Client: My target is the tyrosine recombinase XerS from Bacillales, and my design is a 92-residue minibinder. What is the site like?

Target: MHIDERKRLYEKTENKLIELPWYAQEYIERNKRKKSPNTLLNYCLDYITFFDWLIAEGFFGGSRGDVPLDILESLRASDIERFMDFLSIELRNSKDSIARKIASLKSLFHFLSLLSEDDNGYPYLKRNVMVKIETEKEKLTVEAKAARIENKILRDEEIFDFRLFVAEGFQAVYADNIRILNSHIKNKERDLALISLILGSGLRISEALSLDLVDIDWLKGKVDVTRKGNKKDTVPISDIALEDLQSYLAIRKKRYGVDDKQQAVFLSLPTGPNGKVSRLTVRASQKMFERYVDSFGKPSLTIHKLRHSFATKYHKENNDLASLKEQLGHADMNTTMIYTHVGQEERRNSVNRADS

Starting binder: SEENKRRRERAIRRLREIVEDAEENKNTLSEEERAQVLAEISRLIAEVVGTRKQDKALRKAFVRLFIAGRRFYRRRDVELLKRALAELIAKL

Predicted starting complex, target first:
């Protein structure tokens, strides 16, 4: 996905690129070797949003691809602040999303005002309005990072509620939609097994999806994984995770039409007549997960962040950072320290106990 | 349709009856009986969902009712169940 996904992203980028003004096209072209295909696609989409906004607000009466440099030269800081308001109020972008889009615009304006050269050797823009623009988030302390996690995890009984929702509740709530229901019924054992594995081990999604059948030690309740930096590790998993994994594996071969030569634990059904059953991808798992969390009321929770729910509960139950660090496969303690700051009420209780 | 309205009204009446019975018997129902309450709530959710066009807020109300049923099963929390049903009815 390697190569095929990269080619698809490149094709999407090219389709969007031709819709931009010539100077923005030049910037994207100069960065094709420096930036990932996904970054370039996001830049194109961000610039399309910006140029369309300029037209909608009356700055220019033509098409997006014809916005002249004179328009960009004349923009005031207040115009960019209005654009940020548009992103916030009308498009309902988060503060992080707004900051990212402003950063991509700053990158374009930096090129236009400093790095570009016209026929006479001068930059395309004489002034860069974006230098006057501040975004709210620059640096996050460990406590600020913890606060973000606190609102985006499954806490306490929510972990069990969510597991039962995936297992049983989703089909009741979507009984009116045969397409969604059929897709869910085909994959619910796999979906529950993957979710339970992360909630019962703290594995990264990439580590969980990379599991082969030979990596599971059923007697000792653990799995062999490859961590960041190609480090091998053996990770204990909960009894609940093991049970849900076993339930999935009981139907895996028949449901997905594979034999013993297929070693991937988590499988994806083929799309289209020429598709093959293959290892479930991170992207596919995220799309599956979004459907469940949107319904459940946790739309900001992603499959990548699901391990935070495990880590927070593990720390609350055990209060053992060294053990948690090993379980999560962190290189240093500072990364694990984030979980000591989740749940501000517990810190107040500790302060009160010390002052007693 | 008029048929869907009638189906919805019957299912809501059944949900009210279940919640009222659960409130009266919350301390005496066995684990198996509480599991039957959750199963019946789930069945009635599926029936009501089929009677009306769904939006995101309404889906969330159904999910909250399912969760409240699970909490009643585990913790006998009838007040959460009553609240979730009232919120669903208000959105219907």
């Amino acid at each position: 996905m390697h190569i095929d996904e990269r080619k698809r992203l490149y094709e999407k980028t090219e389709n969007k690129l031709i819709e931009l003004p010539w100077y923005a096209q030049e910037y994207i072209e100069r960065n094709k070797r420096k930036k990932s295909p996904n970054t370039l696609l996001n830049y194109c989409l961000d610039y399309i949003t910006f140029f369309d906004w300029l037209i909608a607000e009356g700055f220019f009466g033509g098409s997006r691809g014809d916005v002249p440099l004179d328009i960009l030269e004349s923009l005031r800081a207040s115009d960019i602040e209005r654009f940020m308001d548009f992103l916030s109020i009308e498009l309902r972008n988060s503060k992080d999303s707004i900051a990212r889009k402003i950063a991509s615009l700053k990158s374009l304006f930096h090129f236009l005002s400093l790095l570009s050269e016209d026929d006479n050797g001068y930059p395309y823009l004489k002034r860069n309005v974006m230098v006057k623009i501040e975004t709210e988030k620059e640096k996050l302390t460990v406590e600020a990072k913890a606060a973000r996690i606190e609102n985006k995890i499954l806490r306490d009984e929510e972990i069990f509620d969510f597991r039962l929702f995936v297992a049983e509740g989703f089909q009741a709530v979507y009984a009116d939609n045969i397409r969604i229901l059929n897709s869910h019924i085909k994959n619910k054992e796999r979906d529950l097994a993957l979710i339970s594995l992360i909630l019962g081990s703290g594995l990264r999604i990439s580590e969980a999806l990379s599991l082969d059948l030979v990596d599971i030690d059923w007697l000792k309740g653990k799995v062999d994984v490859t961590r960041k930096g190609n480090k091998k590790d053996t990770v204990p998993i909960s009894d609940i995770a093991l049970e849900d994994l076993q339930s999935y594996l009981a139907i895996r071969k028949k449901r997905y039409g594979v034999d013993d030569k297929q070693q991937a634990v988590f499988l994806s059904l083929p799309t289209g007549p020429n598709g093959k059953v293959s290892r479930l991808t991170v992207r596919a798992s995220q799309k599956m997960f979004e459907r469940y969390v949107d319904s459940f009321g946790k739309p900001s929770l992603t499959i990548h962040k699901l391990r935070h729910s495990f880590a927070t509960k593990y720390h609350k139950e055990n209060n053992d950072l060294a053990s948690l660090k090993e379980q999560l496969g962190h290189a240093d303690m500072n990364t694990t320290m984030i979980y000591t700051h989740v749940g501000q009420e517990e810190r107040r209780n500790s302060v009160n106990r010390a002052d007693s | 349709s008029e048929e869907n309205k009638r189906r919805r009204e019957r299912a809501i009446r059944r949900l009210r009856e279940i919640v009222e019975d659960a409130e009266e018997n919350k301390n005496t129902l066995s684990e198996e009986e509480r599991a039957q309450v959750l199963a019946e709530i789930s069945r009635l959710i599926a029936e009501v969902v089929g009677t009306r066009k769904q939006d995101k807020a309404l889906r969330k109300a159904f999910v909250r009712l399912f969760i409240a049923g699970r909490r009643f099963y585990r913790r006998r929390d009838v007040e959460l169940l009553k609240r979730a049903l009232a919120e669903l009815i208000a959105k219907l």

Consultant: It is mostly helical. The target's L164, F165, A172, V173 and F296 offer a hydrophobic surface, flanked by acidic E157, D161 and D176. Binder helix 3 makes most of the contacts, helped by helix 2. Substitutions are always in the binder, and residues numbered above 92 are the target's. All structures and outcomes here are computed, with no measurements behind them.

Client: Does D55T with V63A damage the interface? Loop residue D55 has no steady contact, while V63 in helix 3 rests against F165, V173 and S295.

Consultant: No, predicted binding improves, and this mutant becomes the running best. A63 keeps only F165, T55 makes no lasting contact, and the binder's K60 gains S295. A smaller side chain may let helix 3 settle better, though either substitution could be responsible.

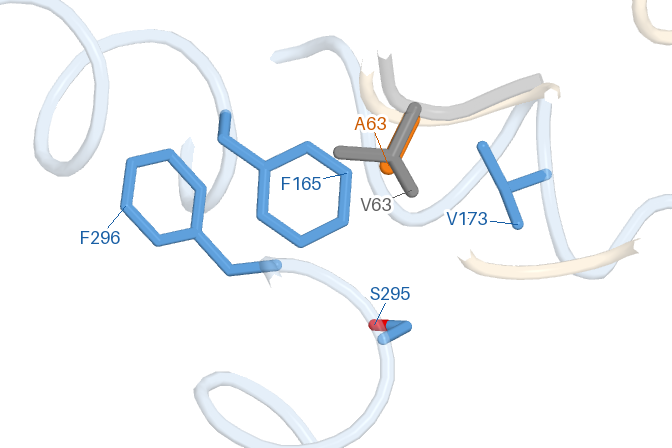
V63A with target F165, V173, S295 and F296, showing the old side chain in gray, the new in orange and target residues in blue. Dashes in these pictures mark polar contacts in a single prediction; the text goes by what most predictions agree on, which may be fewer bonds.

Client: What would you anticipate from A63M with R70K? In the running best, these helix 3 residues touch F165 and L164, respectively.

Consultant: A large predicted decline. M63 adds F296, and K70 keeps L164 and forms a salt bridge with E168, but the binder's K60, F66 and I67 lose S295, F165 and F296, respectively. Methionine may crowd out its neighbours, although K70 could also contribute.

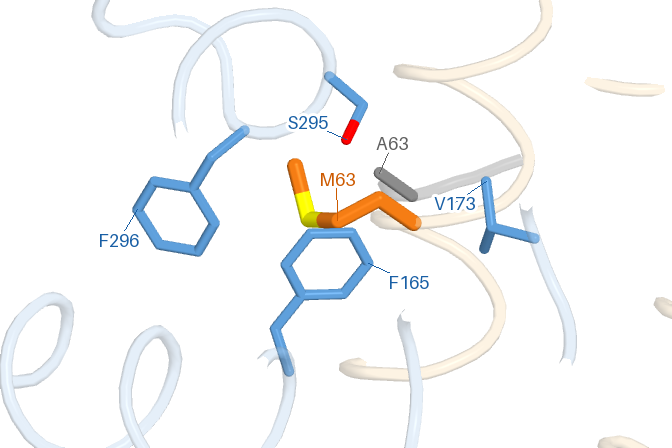
A63M with target F165, V173, S295 and F296.

Client: Does the mutant with V49N and R71E bind more tightly? V49 in helix 2 lies against V173 and D176; R71 in helix 3 forms salt bridges with E157 and D161.

Consultant: No, binding is predicted to be far weaker. No reliable pose emerges, so I can only infer that glutamate repels the target's acids, that polar asparagine suits V173 poorly, or both.

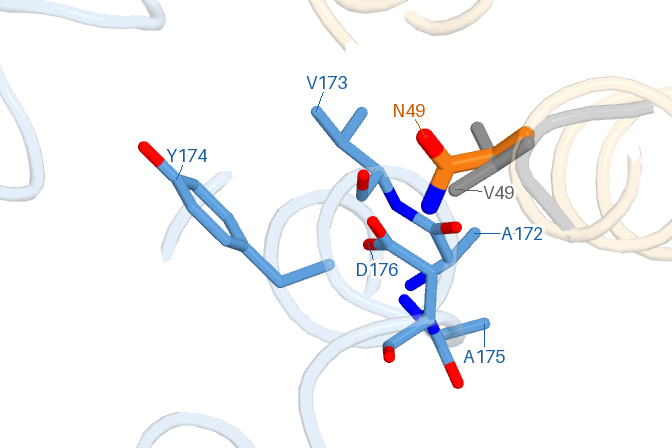
V49N, overlaid on the earlier design's pose, with target A172, V173 and D176.

Client: Is R71N with R75K a downgrade? Both helix 3 arginines pair with E157, and R71 also with D161.

Consultant: Yes, a predicted downgrade. K75 keeps its salt bridge, but N71 only grazes E157, and K60 loses S295. Removing the charge at 71 is a plausible cause, though it isn't isolated.

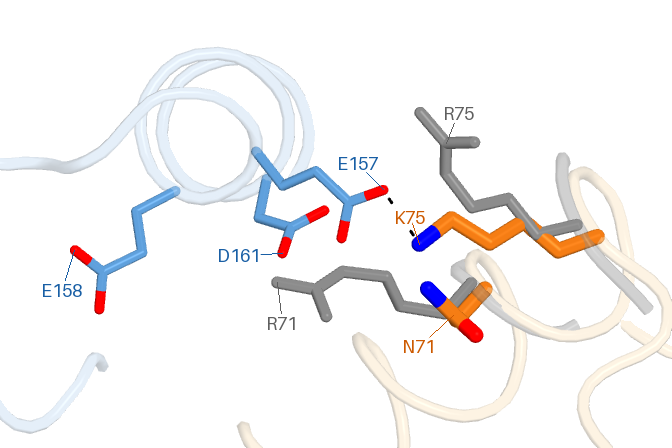
R71N and R75K with target E157, E158 and D161.

Client: Does A63E with R71L harm the interface? A63 touches F165, and R71 pairs with E157 and D161.

Consultant: Yes, modelled binding suffers greatly, and the binder cannot be placed with confidence. Glutamate would put a charge against an aromatic ring, and leucine cannot form salt bridges; either could be costly.

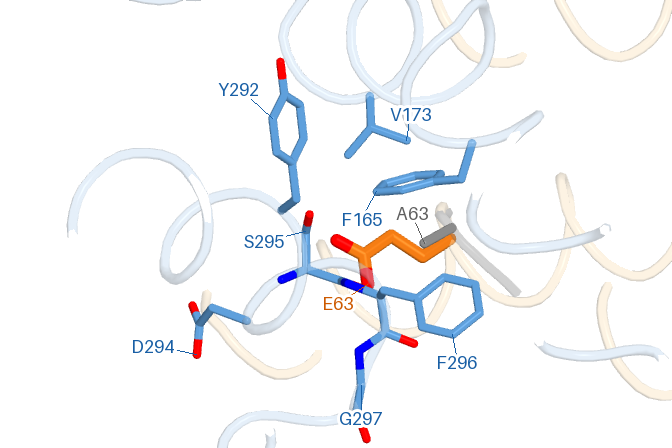
A63E, overlaid on the earlier design's pose, with target F165, V173, S295 and F296.

Client: What would you expect from R59D with I67M, both in helix 3? R59 touches V173 and Y174, hydrogen-bonds to the V173 backbone and pairs with D176. I67 sits against D161 and F296.

Consultant: A steep computed decline, without a dependable pose. Aspartate probably lacks arginine's reach and repels D176. Methionine's share is unknown.

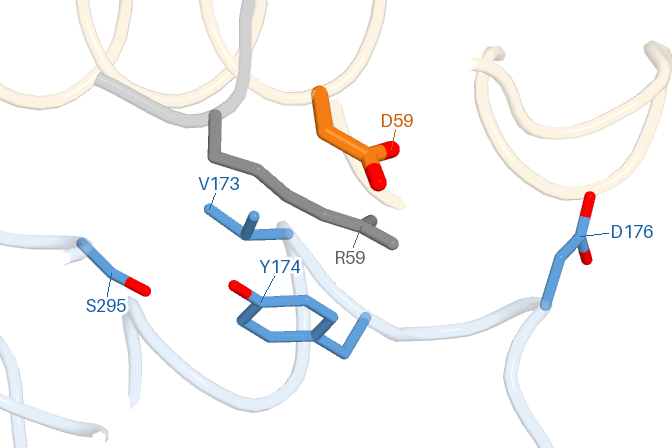
R59D with target V173, Y174, D176 and S295.

Client: Do I45F and A63F tighten binding? I45 in helix 2 covers A172 and V173, while A63 meets F165.

Consultant: No, predicted binding is much weaker, and the pose is uncertain. The rings may be too bulky: a hydrophobic surface rewards a larger side chain only where there is room.

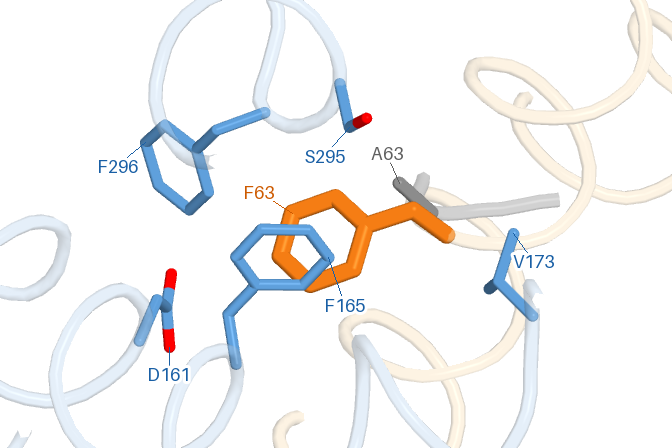
A63F with target D161, F165, V173, S295 and F296.

Client: Should S42Y with F62K count as a downgrade? S42 in helix 2 just brushes A172, and F62 in helix 3 leans on V173.

Consultant: Yes, a severe one in the predictions. Y42 finds no steady partner, while K62 keeps V173 and hydrogen-bonds to the A172 backbone. The binder's Q54 and R74 gain D176 and F160, respectively, but I45 loses A172 and V173, and V49 loses V173. The new contacts apparently cannot replace helix 2's hydrophobic packing.

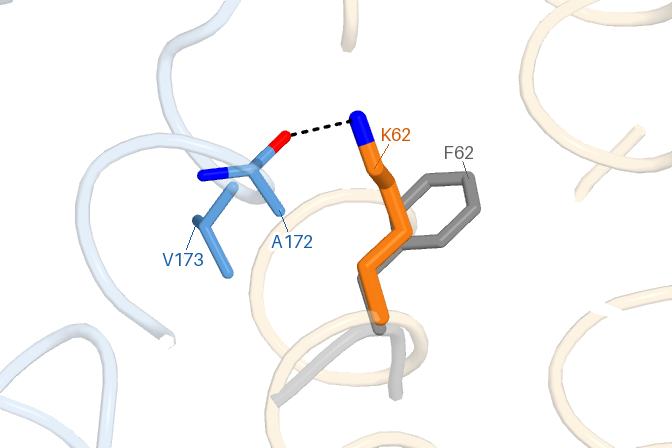
F62K with target A172 and V173.

Client: Would G50R with K60R damage the interface? G50 in helix 2 hardly reaches D176; K60 in helix 3 lies against S295 and G297.

Consultant: No, binding is expected to benefit, and both substitutions join the running best. R50 rests on A175. R60 keeps lysine's contacts and adds a salt bridge with D294 and a hydrogen bond to its backbone. Arginine's longer reach and extra hydrogen-bond donors may suit this edge, but the credit cannot be divided.

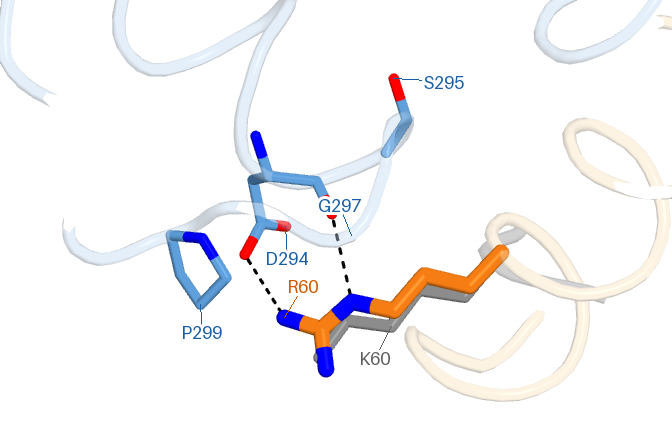
K60R with target D294, S295, G297 and P299.

Client: What do you anticipate from S42K alone, given serine's faint contact with A172?

Consultant: Essentially no predicted change, so the running best keeps S42. Lysine only skims E168 and A172, probably too loosely for its charge to help.

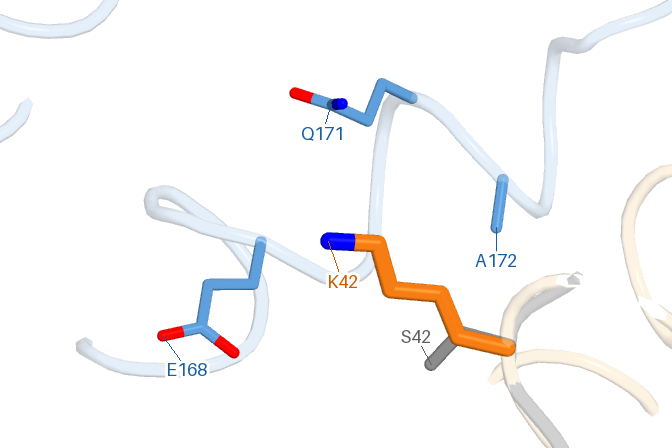
S42K with target E168, Q171 and A172.

Client: Does S42Y with Q54K bind more tightly? S42 grazes A172, and loop residue Q54 grazes D176.

Consultant: No, computed binding is far weaker. K54 forms a salt bridge with D176, and Y42 brushes L164, E168 and A172, but I45 loses A172 and V173. Both mutants containing Y42 show that loss, suggesting that its bulk displaces helix 2, though neither isolates it.

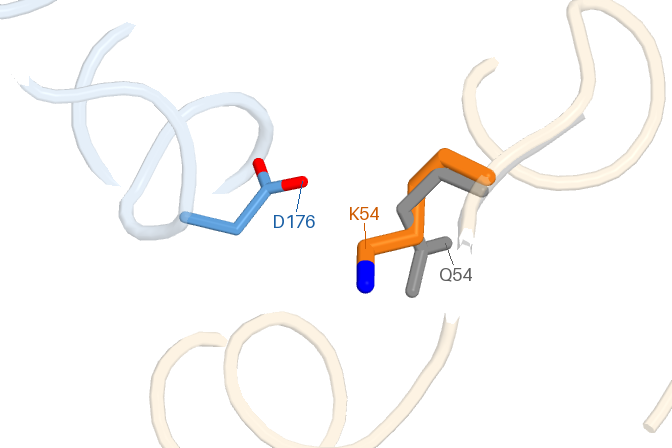
Q54K with target D176.

Client: Is R75H a step down? R75 in helix 3 has a salt bridge with E157.

Consultant: No, it is a predicted upgrade and becomes the running best. H75 lies against E157 and hydrogen-bonds to it, while the binder's R70 recovers its starting salt bridge with E157 and packing against F160 and D161. Compact histidine may leave R70 more room among these acids.

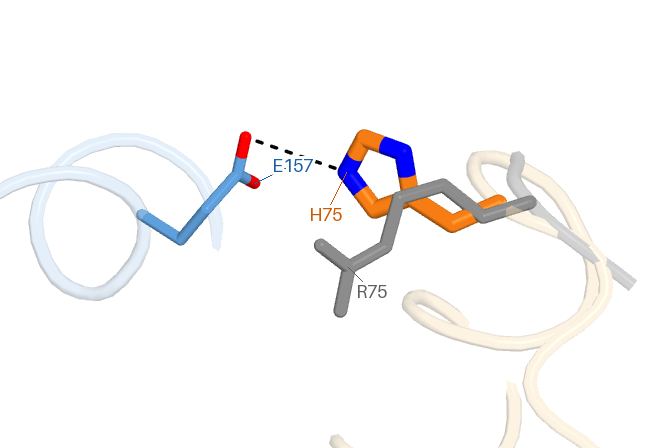
R75H with target E157.

Client: Does R59Y hurt the interface? R59 still touches V173 and Y174, bonds to the V173 backbone and pairs with D176.

Consultant: Yes, predicted binding suffers badly. Y59 touches all three and hydrogen-bonds to D176, but the salt bridge and backbone bond disappear. I45 and A46 lose A172, and I45 also loses V173, while the binder's R70 and R74 gain salt bridges with E168 and D161, respectively. Arginine probably anchors this end of the interface.

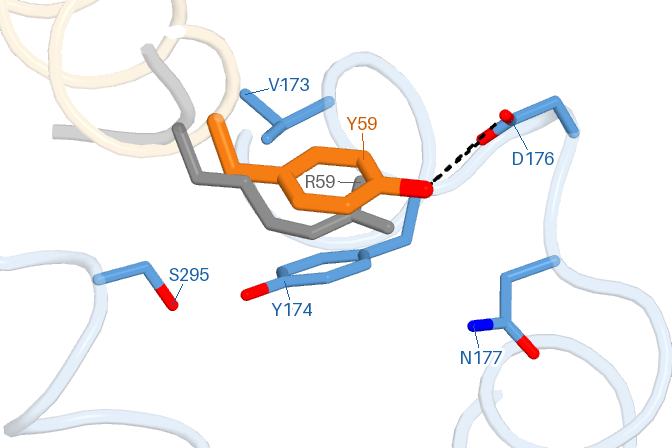
R59Y with target V173, Y174 and D176.

Client: What would you expect from L38F with I67V? L38 in helix 2 scarcely meets L164; I67 contacts D161 and F296.

Consultant: About the same modelled binding, so neither is kept. F38 settles against L164 and V67 retains both partners, while I45 loses V173 and R70 its packing against D161. Gains and losses may cancel.

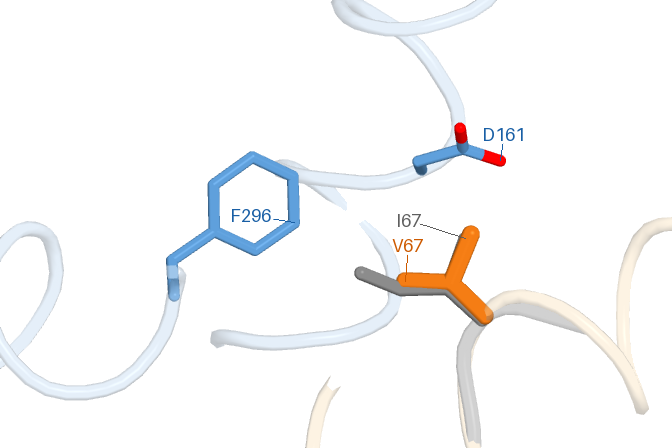
I67V with target D161 and F296.

Client: Does S42E bind more tightly than the running best, where serine still grazes A172?

Consultant: No, predicted binding is far weaker. E42 makes no stable contact. R70 and R74 gain salt bridges with E168 and D161, but I45 and A46 leave A172, and I45 leaves V173. Since lysine is tolerated here, repulsion from the target's E168 may be pushing helix 2 away.

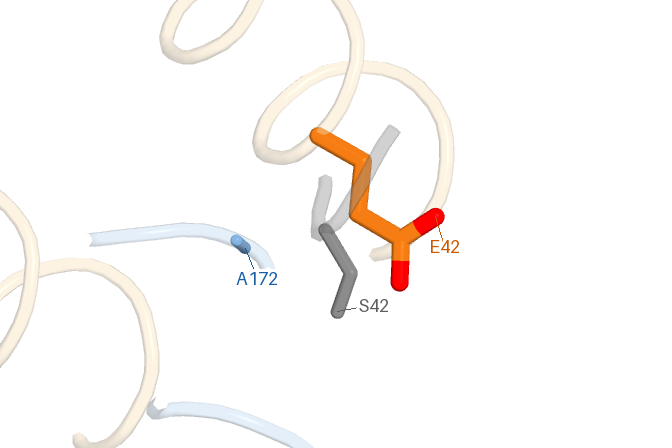
S42E with target A172.

Client: Which design comes out best overall?

Consultant: The one carrying G50R, D55T, K60R, V63A and R75H. It is predicted to bind far better than the start, with a confidently modelled interface.

Final binder: SEENKRRRERAIRRLREIVEDAEENKNTLSEEERAQVLAEISRLIAEVVRTRKQTKALRRAFARLFIAGRRFYRHRDVELLKRALAELIAKL

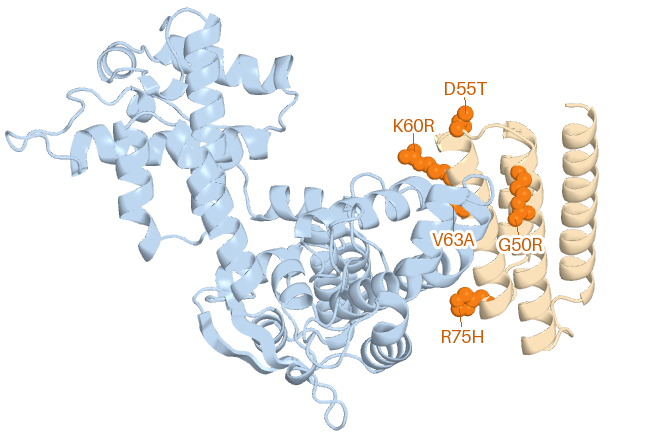
The final complex, with the target pale blue, the binder pale orange and side chains that differ from the start as orange spheres.

Client: What does this target want from a binder?

Consultant: The predictions favor a snug hydrophobic centre: binder I45, A46, V49 and F62 over target A172 and V173, F66 over L164 and F165, and a branched side chain at 67 against F296. Position 63 seems best kept small, though it never changes alone.

Around that centre, they favor arginines facing the target's acids: R59 at D176, R60 at D294, and R70 and R71 at the E157 and D161 patch. At 75, a hydrogen-bonding histidine does better than arginine.

They disfavor replacing R59 or putting glutamate at 42. Paired substitutions also caution against bulky side chains at 42, 45 or 63, polar ones at 49, 62 or 63, and losing the positive charge at 71. Avoid trading helix 2's packing on A172 and V173 for new salt bridges, which repeatedly fail to make up for it in the predictions.